# Mutating a nanobody against a bacterial DUF1883 domain-containing protein

Target, a DUF1883 domain-containing protein: MNHLNNEFDADAGDVAEVTLDRAANVLLMDSSNYDNYKQGRKYRYYGGYATKSPVRLAVPKHGHWHVVVDLGGGPGQVRASTRLLSGASV

Starting nanobody binder, numbered sequentially along its chain: EVKLVESGGGLVQPGGSLRLSCAASGFTFSSYDMGWYRQTPGKQRDLVADIRPNGTKFYGDSVKGRFTISRDNTKNTVYLQMNSLKPEDTAVYYCAAEDGWDDDEDYWGQGTQVTVSS

Computed backbone of the complex, before any changes:
């Protein structure tokens, strides 16, 4: 499936802030679930279809994470940027 | 209170068909991924089928082409159509409601027995 992938290391409580130019699926997943996503296998994720920007997704634990933006196989393109905000919730 | 109630299990001959239903209440059904899993004694639960709110479906390899998952958001119900049943499909079938990346927050039904035997 065509998609955007932005990956980063982060800690629990960090926030991925995703800016979109149109509605899209915005999904946060770990590396093993991103591998499943790429292979068309069932994957676990946080987030979903977003109609407003920016989208904020809390990182649930320390690790390597992927923010995936897709259109669910639908036509068109989406532009997205991701920034990682340090959690003030330490 | 979240409730998932499976029905439609039973005894069926090889090659037969069954349709399982899972009636859901106590949560916003249309926003959850819904799934069917199965378990035989002494083994882990295996994915049978999963369906997203947008209609995207996933199947376990052993049931592709034989089983079909569907959902009806107006009835808060998820279905599993099981065709060409084999003795290996004998198991307890569980409905699950899944939200988020972590399975600690999943909800499960009590299960319905499917037995495929002559």
């Amino acid at each position: 499936m065509n998609h955007l992938n932005n990956e980063f290391d982060a800690d629990a409580g960090d926030v991925a802030e995703v800016t979109l130019d149109r509605a899209a699926n915005v999904l946060l997943m770990d590396s093993s679930n991103y591998d499943n996503y790429k292979q068309g296998r069932k994957y676990r994720y946080y987030g979903g279809y977003a109609t407003k920007s920016p989208v904020r997704l809390a990182v649930p634990k320390h690790g390597h994470w992927h923010v995936v933006v897709d259109l669910g196989g639908g036509p068109g393109q989406v532009r997205a940027s991701t920034r990682l905000l340090s959690g003030a919730s330490v | 209170e979240v409730k998932l109630v499976e029905s439609g299990g039973g005894l069926v001959q090889p090659g037969g068909s069954l349709r399982l239903s899972c009636a859901a209440s106590g949560f916003t059904f249309s926003s959850y991924d819904m799934g069917w899993y199965r378990q035989t004694p002494g083994k882990q639960r295996d994915l049978v089928a999963d369906i997203r709110p947008n209609g995207t479906k996933f199947y376990g390899d052993s049931v592709k082409g034989r089983f079909t998952i569907s959902r009806d958001n107006t009835k808060n119900t998820v279905y599993l159509q099981m065709n060409s049943l084999k003795p290996e499909d004998t198991a307890v079938y569980y409905c699950a409601a899944e939200d988020g990346w972590d399975d600690d927050e999943d909800y499960w039904g009590q299960g319905t027995q499917v037995t495929v035997s002559s």

Every structure and binding outcome here is a prediction from a modeled interface, not a measurement.

## E98->Y

The binder bearing E98->Y is predicted to engage the target far less tightly than the starting design, our first baseline. E98, in the binder's CDR3 loop, forms a salt bridge with target K42. Tyrosine cannot supply that negative charge, a plausible cause, though the mutant has no reliable pose to inspect.

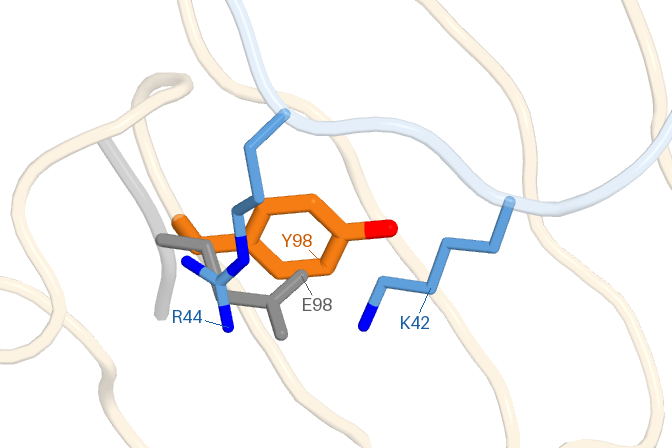
E98->Y near target K42 and R44, with the old side chain gray, the new one orange and target residues blue. Only one of the repeated predictions is pictured each time, with dashes for its possible hydrogen bonds; the discussion ignores those that don't recur across predictions.

## E98->D

In the E98->D mutant, the binder's predicted hold on the target is far weaker. Aspartate keeps the charge but is one carbon shorter, so reaching target K42 may matter too. Again, the binder cannot be placed with confidence.

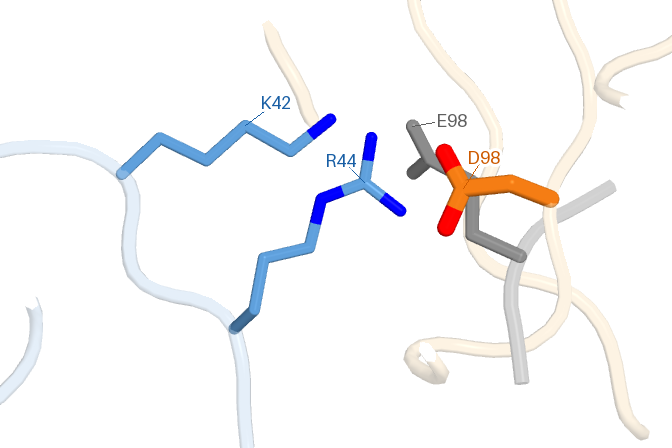
E98->D beside target K42 and R44.

## D103->P

For D103->P, the predicted binding verdict is favorable, and this mutant becomes the baseline. The CDR3 aspartate only grazes target R44, whereas proline packs against it, although binder D102 loses its backbone hydrogen bond to that arginine. Proline restricts the backbone and may steady a useful loop shape.

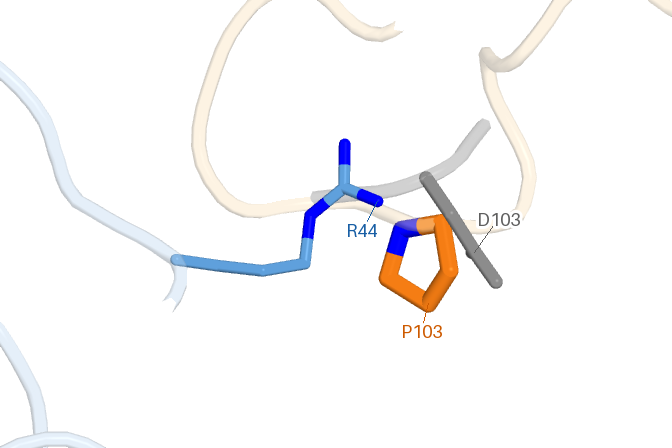
D103->P beside target R44.

## G100->E

As a result of G100->E, predicted affinity decreases. G100, in the binder's CDR3, hydrogen-bonds to target R44 through its backbone. Glycine allows backbone angles that other residues resist, which may matter here, but the mutant's pose is too uncertain to tell.

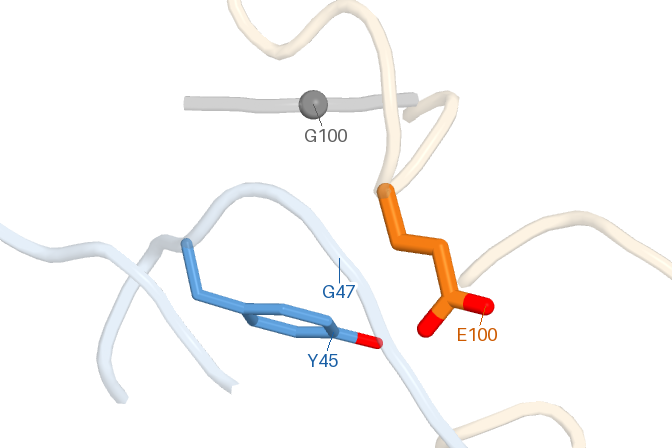
G100->E laid onto the baseline's pose, with target Y45 and G47.

## W101->M

Computed against the baseline, W101->M is positive for binding and is carried forward with P103. The CDR3 tryptophan rests against target R44, Y45, Y46, P60 and K61, hydrogen-bonding to Y46 and, through its backbone, R44. Methionine gives up those bonds and trades target P60 and K61 for M29, D30 and W65, while binder P103 eases off target R44. The flexible, nonpolar chain probably fits this patch better than a rigid ring does.

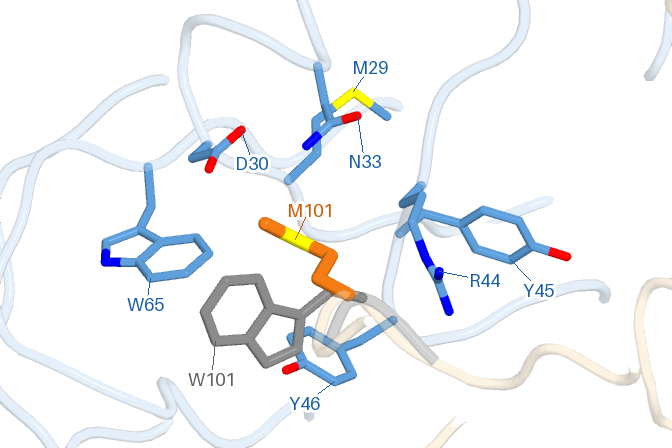
W101->M among target M29, D30, R44, Y45, Y46 and W65.

## G100->D

The binder bearing G100->D is expected to engage the target far less tightly than the baseline does. Aspartate lies against target Y45 but loses the backbone bond to R44. Binder D33 also loses its grip on target Y45, and binder M101 leaves target M29, suggesting that a side chain here disturbs its neighbors.

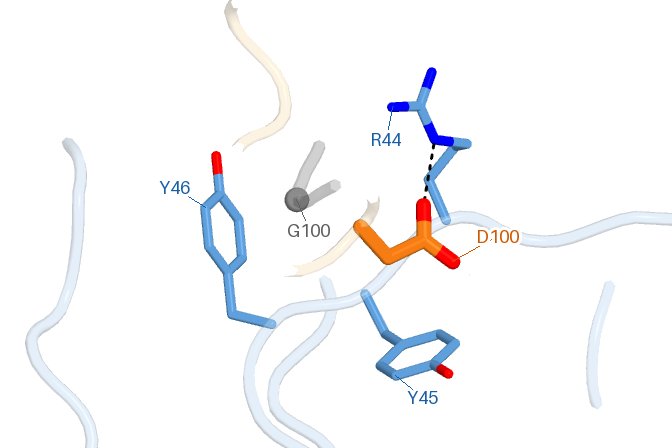
G100->D with target R44, Y45 and Y46.

## M101->Y

In the M101->Y mutant, the modeled hold on the target is weaker. Tyrosine adds a hydrogen bond to target D30 and a backbone bond to R44, but lacks methionine's packing against M29 and R44. The new bonds apparently do not repay the lost fit.

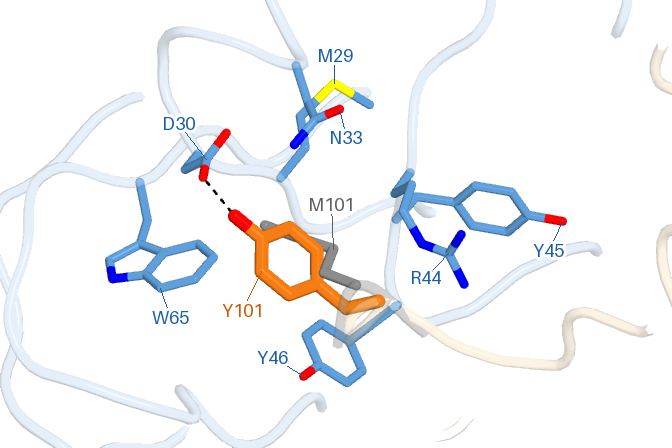
M101->Y among target M29, D30, R44, Y45, Y46 and W65.

## D33->R

For D33->R, the computed verdict is strongly unfavorable. D33, in the binder's CDR1, both hydrogen-bonds to and rests against target Y45. No dependable pose emerges for the mutant, but a long, positive side chain plausibly suits neither the space nor the target's basic R41, K42 and R44.

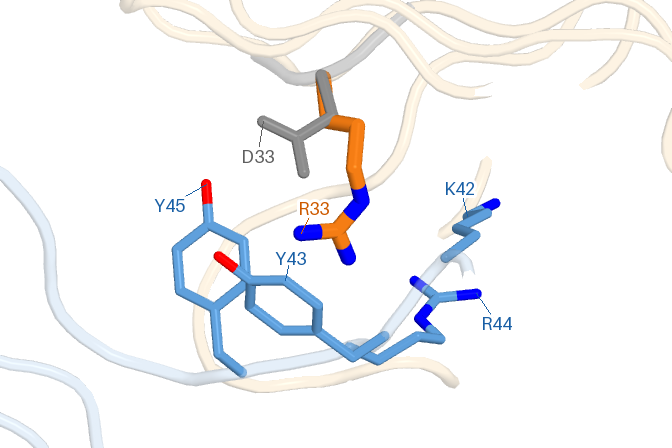
D33->R laid onto the baseline's pose, with target K42, Y43, R44 and Y45.

## F58->A

With F58->A, predicted affinity drops sharply. F58, in the binder's CDR2, spreads its ring across target R41, K42 and Y43, whereas alanine scarcely reaches K42. The binder's framework residue Y37 also loses its hydrogen bond to that lysine, so the ring may both bury surface and help position the lysine.

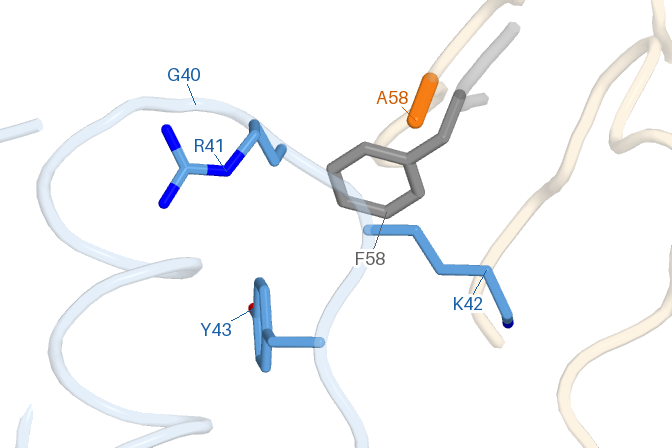
F58->A with target G40, R41, K42 and Y43.

## F58->W

Computed against the baseline, F58->W is strongly negative for binding. The larger ring stays against target K42 and Y43 but leaves R41, and binder R52 loses its bond to the backbone of target Y43. With smaller and larger replacements both faring badly, this site seems to select for shape.

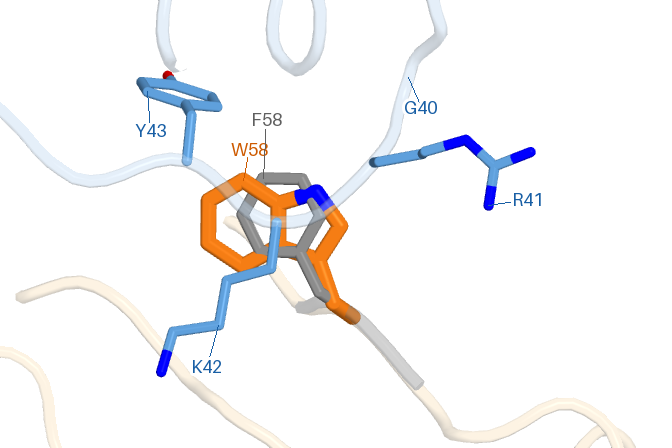
F58->W with target G40, R41, K42 and Y43.

## M101->T

The binder bearing M101->T is predicted to engage the target less tightly than the baseline does. Short, branched threonine abandons methionine's whole patch and merely brushes target G47. The backbone bond of binder G100 moves from target R44 to G47, suggesting that the loop resettles without its anchor.

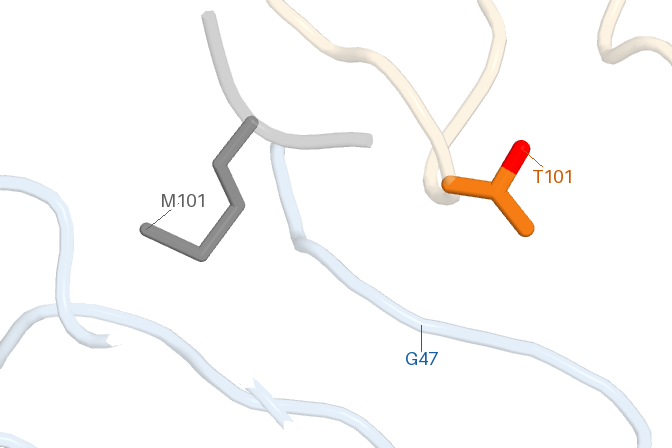
M101->T near target G47, with the baseline binder laid onto the mutant's pose.

## G100->S

In the G100->S mutant, the expected hold on the target is far weaker. Serine contacts target Y45 and hydrogen-bonds to the G47 backbone, but the bond to R44 disappears. Binder M101 also comes away from target M29, D30 and R44. Even a small side chain seems to disrupt this loop.

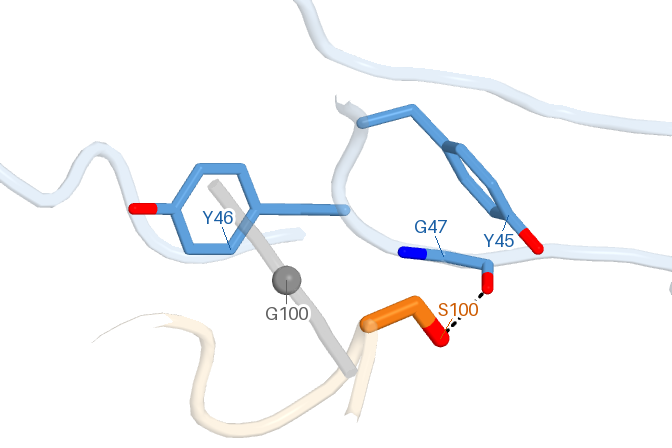
G100->S with target Y45, Y46 and G47.

## P103->W

For P103->W, the modeled verdict is strongly unfavorable. Proline now only skims target R44, while tryptophan covers D30, R44, Y45 and Y46 and bonds to the Y45 backbone. However, binder D33 loses target Y45, and binder G100 loses its bond to target R44. The bulky ring appears to displace interactions worth more than its own.

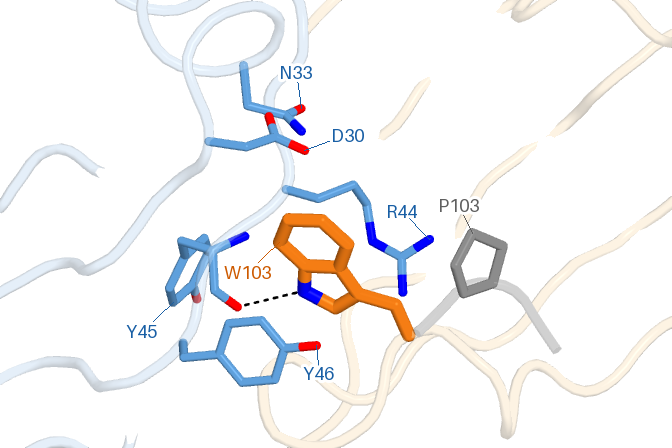
P103->W near target D30, R44, Y45 and Y46, with the baseline binder laid onto the mutant's pose.

## D102->E

As a result of D102->E, computed affinity decreases. The CDR3 aspartate makes only glancing contact with target R44 and Y46, and the longer glutamate gains a salt bridge with target K61. These contacts do not explain the decline.

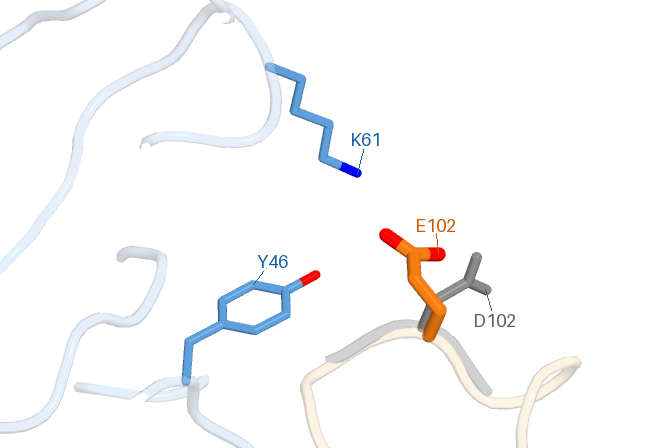
D102->E with target Y46 and K61.

## R52->Q

Computed against the baseline, R52->Q is strongly positive for binding, so Q52 joins M101 and P103 in the baseline. In CDR2, glutamine keeps a hydrogen bond to target Y43 but sheds arginine's bond to that residue's backbone and its packing against Y43 and Y45. Binder G100 gains a backbone-to-backbone bond with target Y45. That bond, and the removal of positive charge facing a basic surface, may account for the gain.

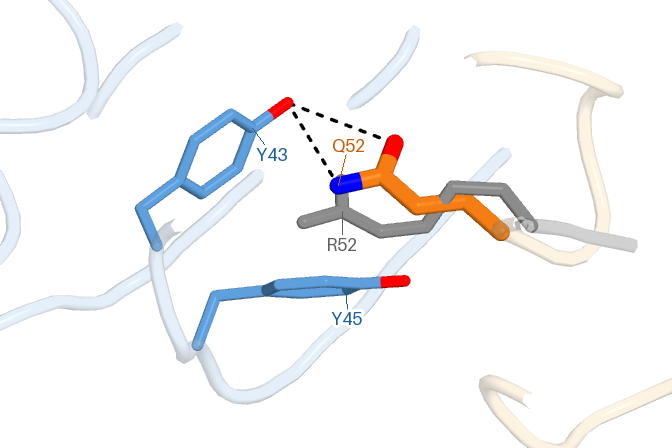
R52->Q with target Y43 and Y45.

## F58->W, revisited

The binder bearing F58->W is predicted to engage the target far less tightly than the new baseline does. Phenylalanine now spans target G40 through Y43, and tryptophan misses G40. So small a contact change hardly explains the penalty, but the preference for phenylalanine holds in both backgrounds.

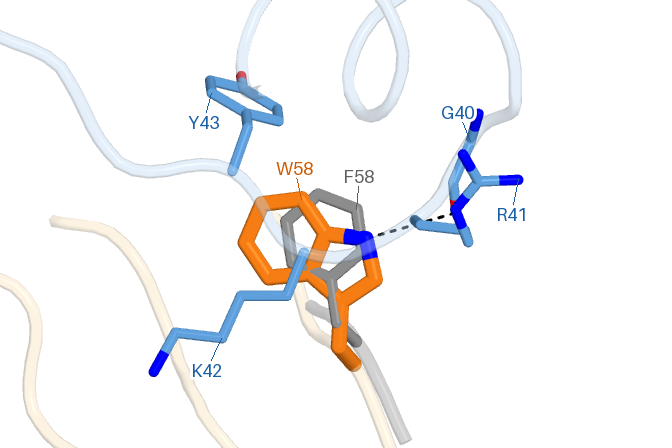
F58->W beside target G40, R41, K42 and Y43.

## M101->Y, revisited

In this M101->Y mutant, the predicted hold on the target is far weaker. Tyrosine hydrogen-bonds to target K61 and, through its backbone, to R44 and Y45, but no longer packs against M29, D30, R44 or Y45. Binder G100 loses its bond to target Y45. Although binder E98 gains a salt bridge with target R44, extra polar contacts again seem a poor exchange for methionine's fit.

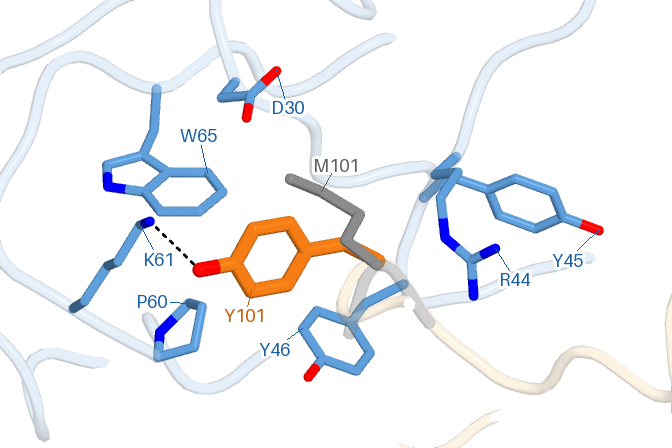
M101->Y among target D30, R44, Y45, Y46, K61 and W65.

## D106->Y

For D106->Y, the predicted verdict is strongly unfavorable. This CDR3 position trades its salt bridge with target R44 for a hydrogen bond and packing. Binder E98 picks up a bridge to that arginine, but binder G100 loses both backbone bonds and M101 leaves target M29. The aspartate may hold the arginine where the loop needs it.

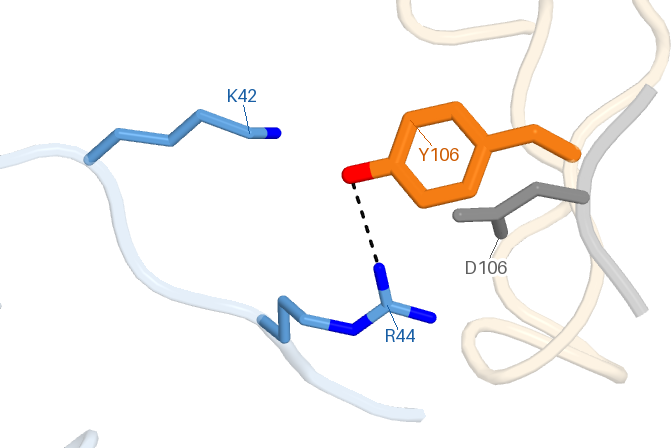
D106->Y with target K42 and R44.

## Q52->N

As a result of Q52->N, expected affinity decreases, so glutamine stays. Both amides hydrogen-bond to target Y43, leaving the difference unexplained by contacts. The shorter asparagine may make that bond with poorer geometry.

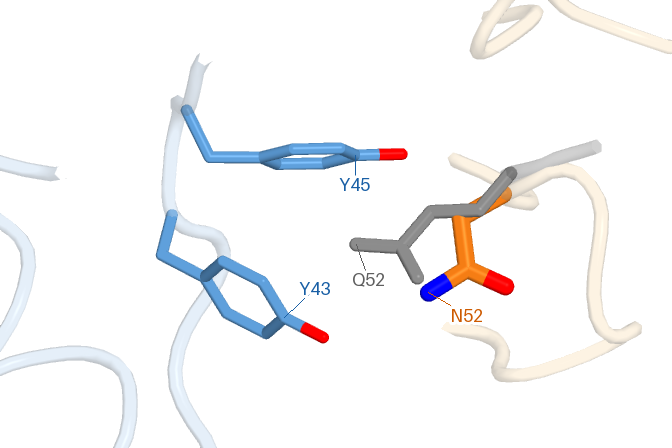
Q52->N with target Y43 and Y45.

## R52->Q/W101->M/D103->P

The best design overall carries R52->Q/W101->M/D103->P. It is predicted to bind far better than the starting nanobody, and its interface is modeled with confidence.

Final sequence: EVKLVESGGGLVQPGGSLRLSCAASGFTFSSYDMGWYRQTPGKQRDLVADIQPNGTKFYGDSVKGRFTISRDNTKNTVYLQMNSLKPEDTAVYYCAAEDGMDPDEDYWGQGTQVTVSS

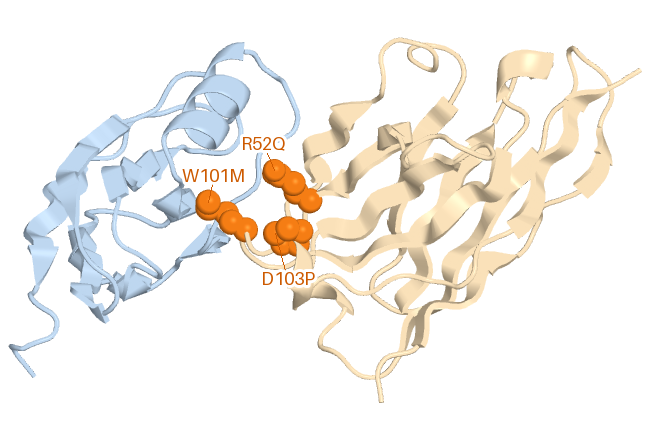
The final complex, with the target pale blue, the binder pale orange and the side chains of R52->Q/W101->M/D103->P as orange spheres.

## What this target wants from a binder

The predictions favor a binder that grips the basic, tyrosine-rich stretch from target G40 to Y46. Acidic side chains meet its charges: binder D50 and E98 pair with target K42, supported by framework Y37 and L47, and binder D106 pairs with target R44. Binder D33 hydrogen-bonds to target Y45, and a neutral glutamine at binder position 52 serves target Y43.

For shape, they favor phenylalanine at binder position 58, glycine at 100 for its backbone bonds, proline at 103, and a flexible methionine at 101 that reaches target M29 and W65.

They argue against arginine at binder positions 33 and 52, shortening 52 or 98, and replacing the acid at 98 or 106 with tyrosine. They also disfavor adding a side chain at 100, resizing 58, and placing threonine at 101 or a bulky ring at 101 or 103. A mutation's new contacts need weighing against those its neighbors lose.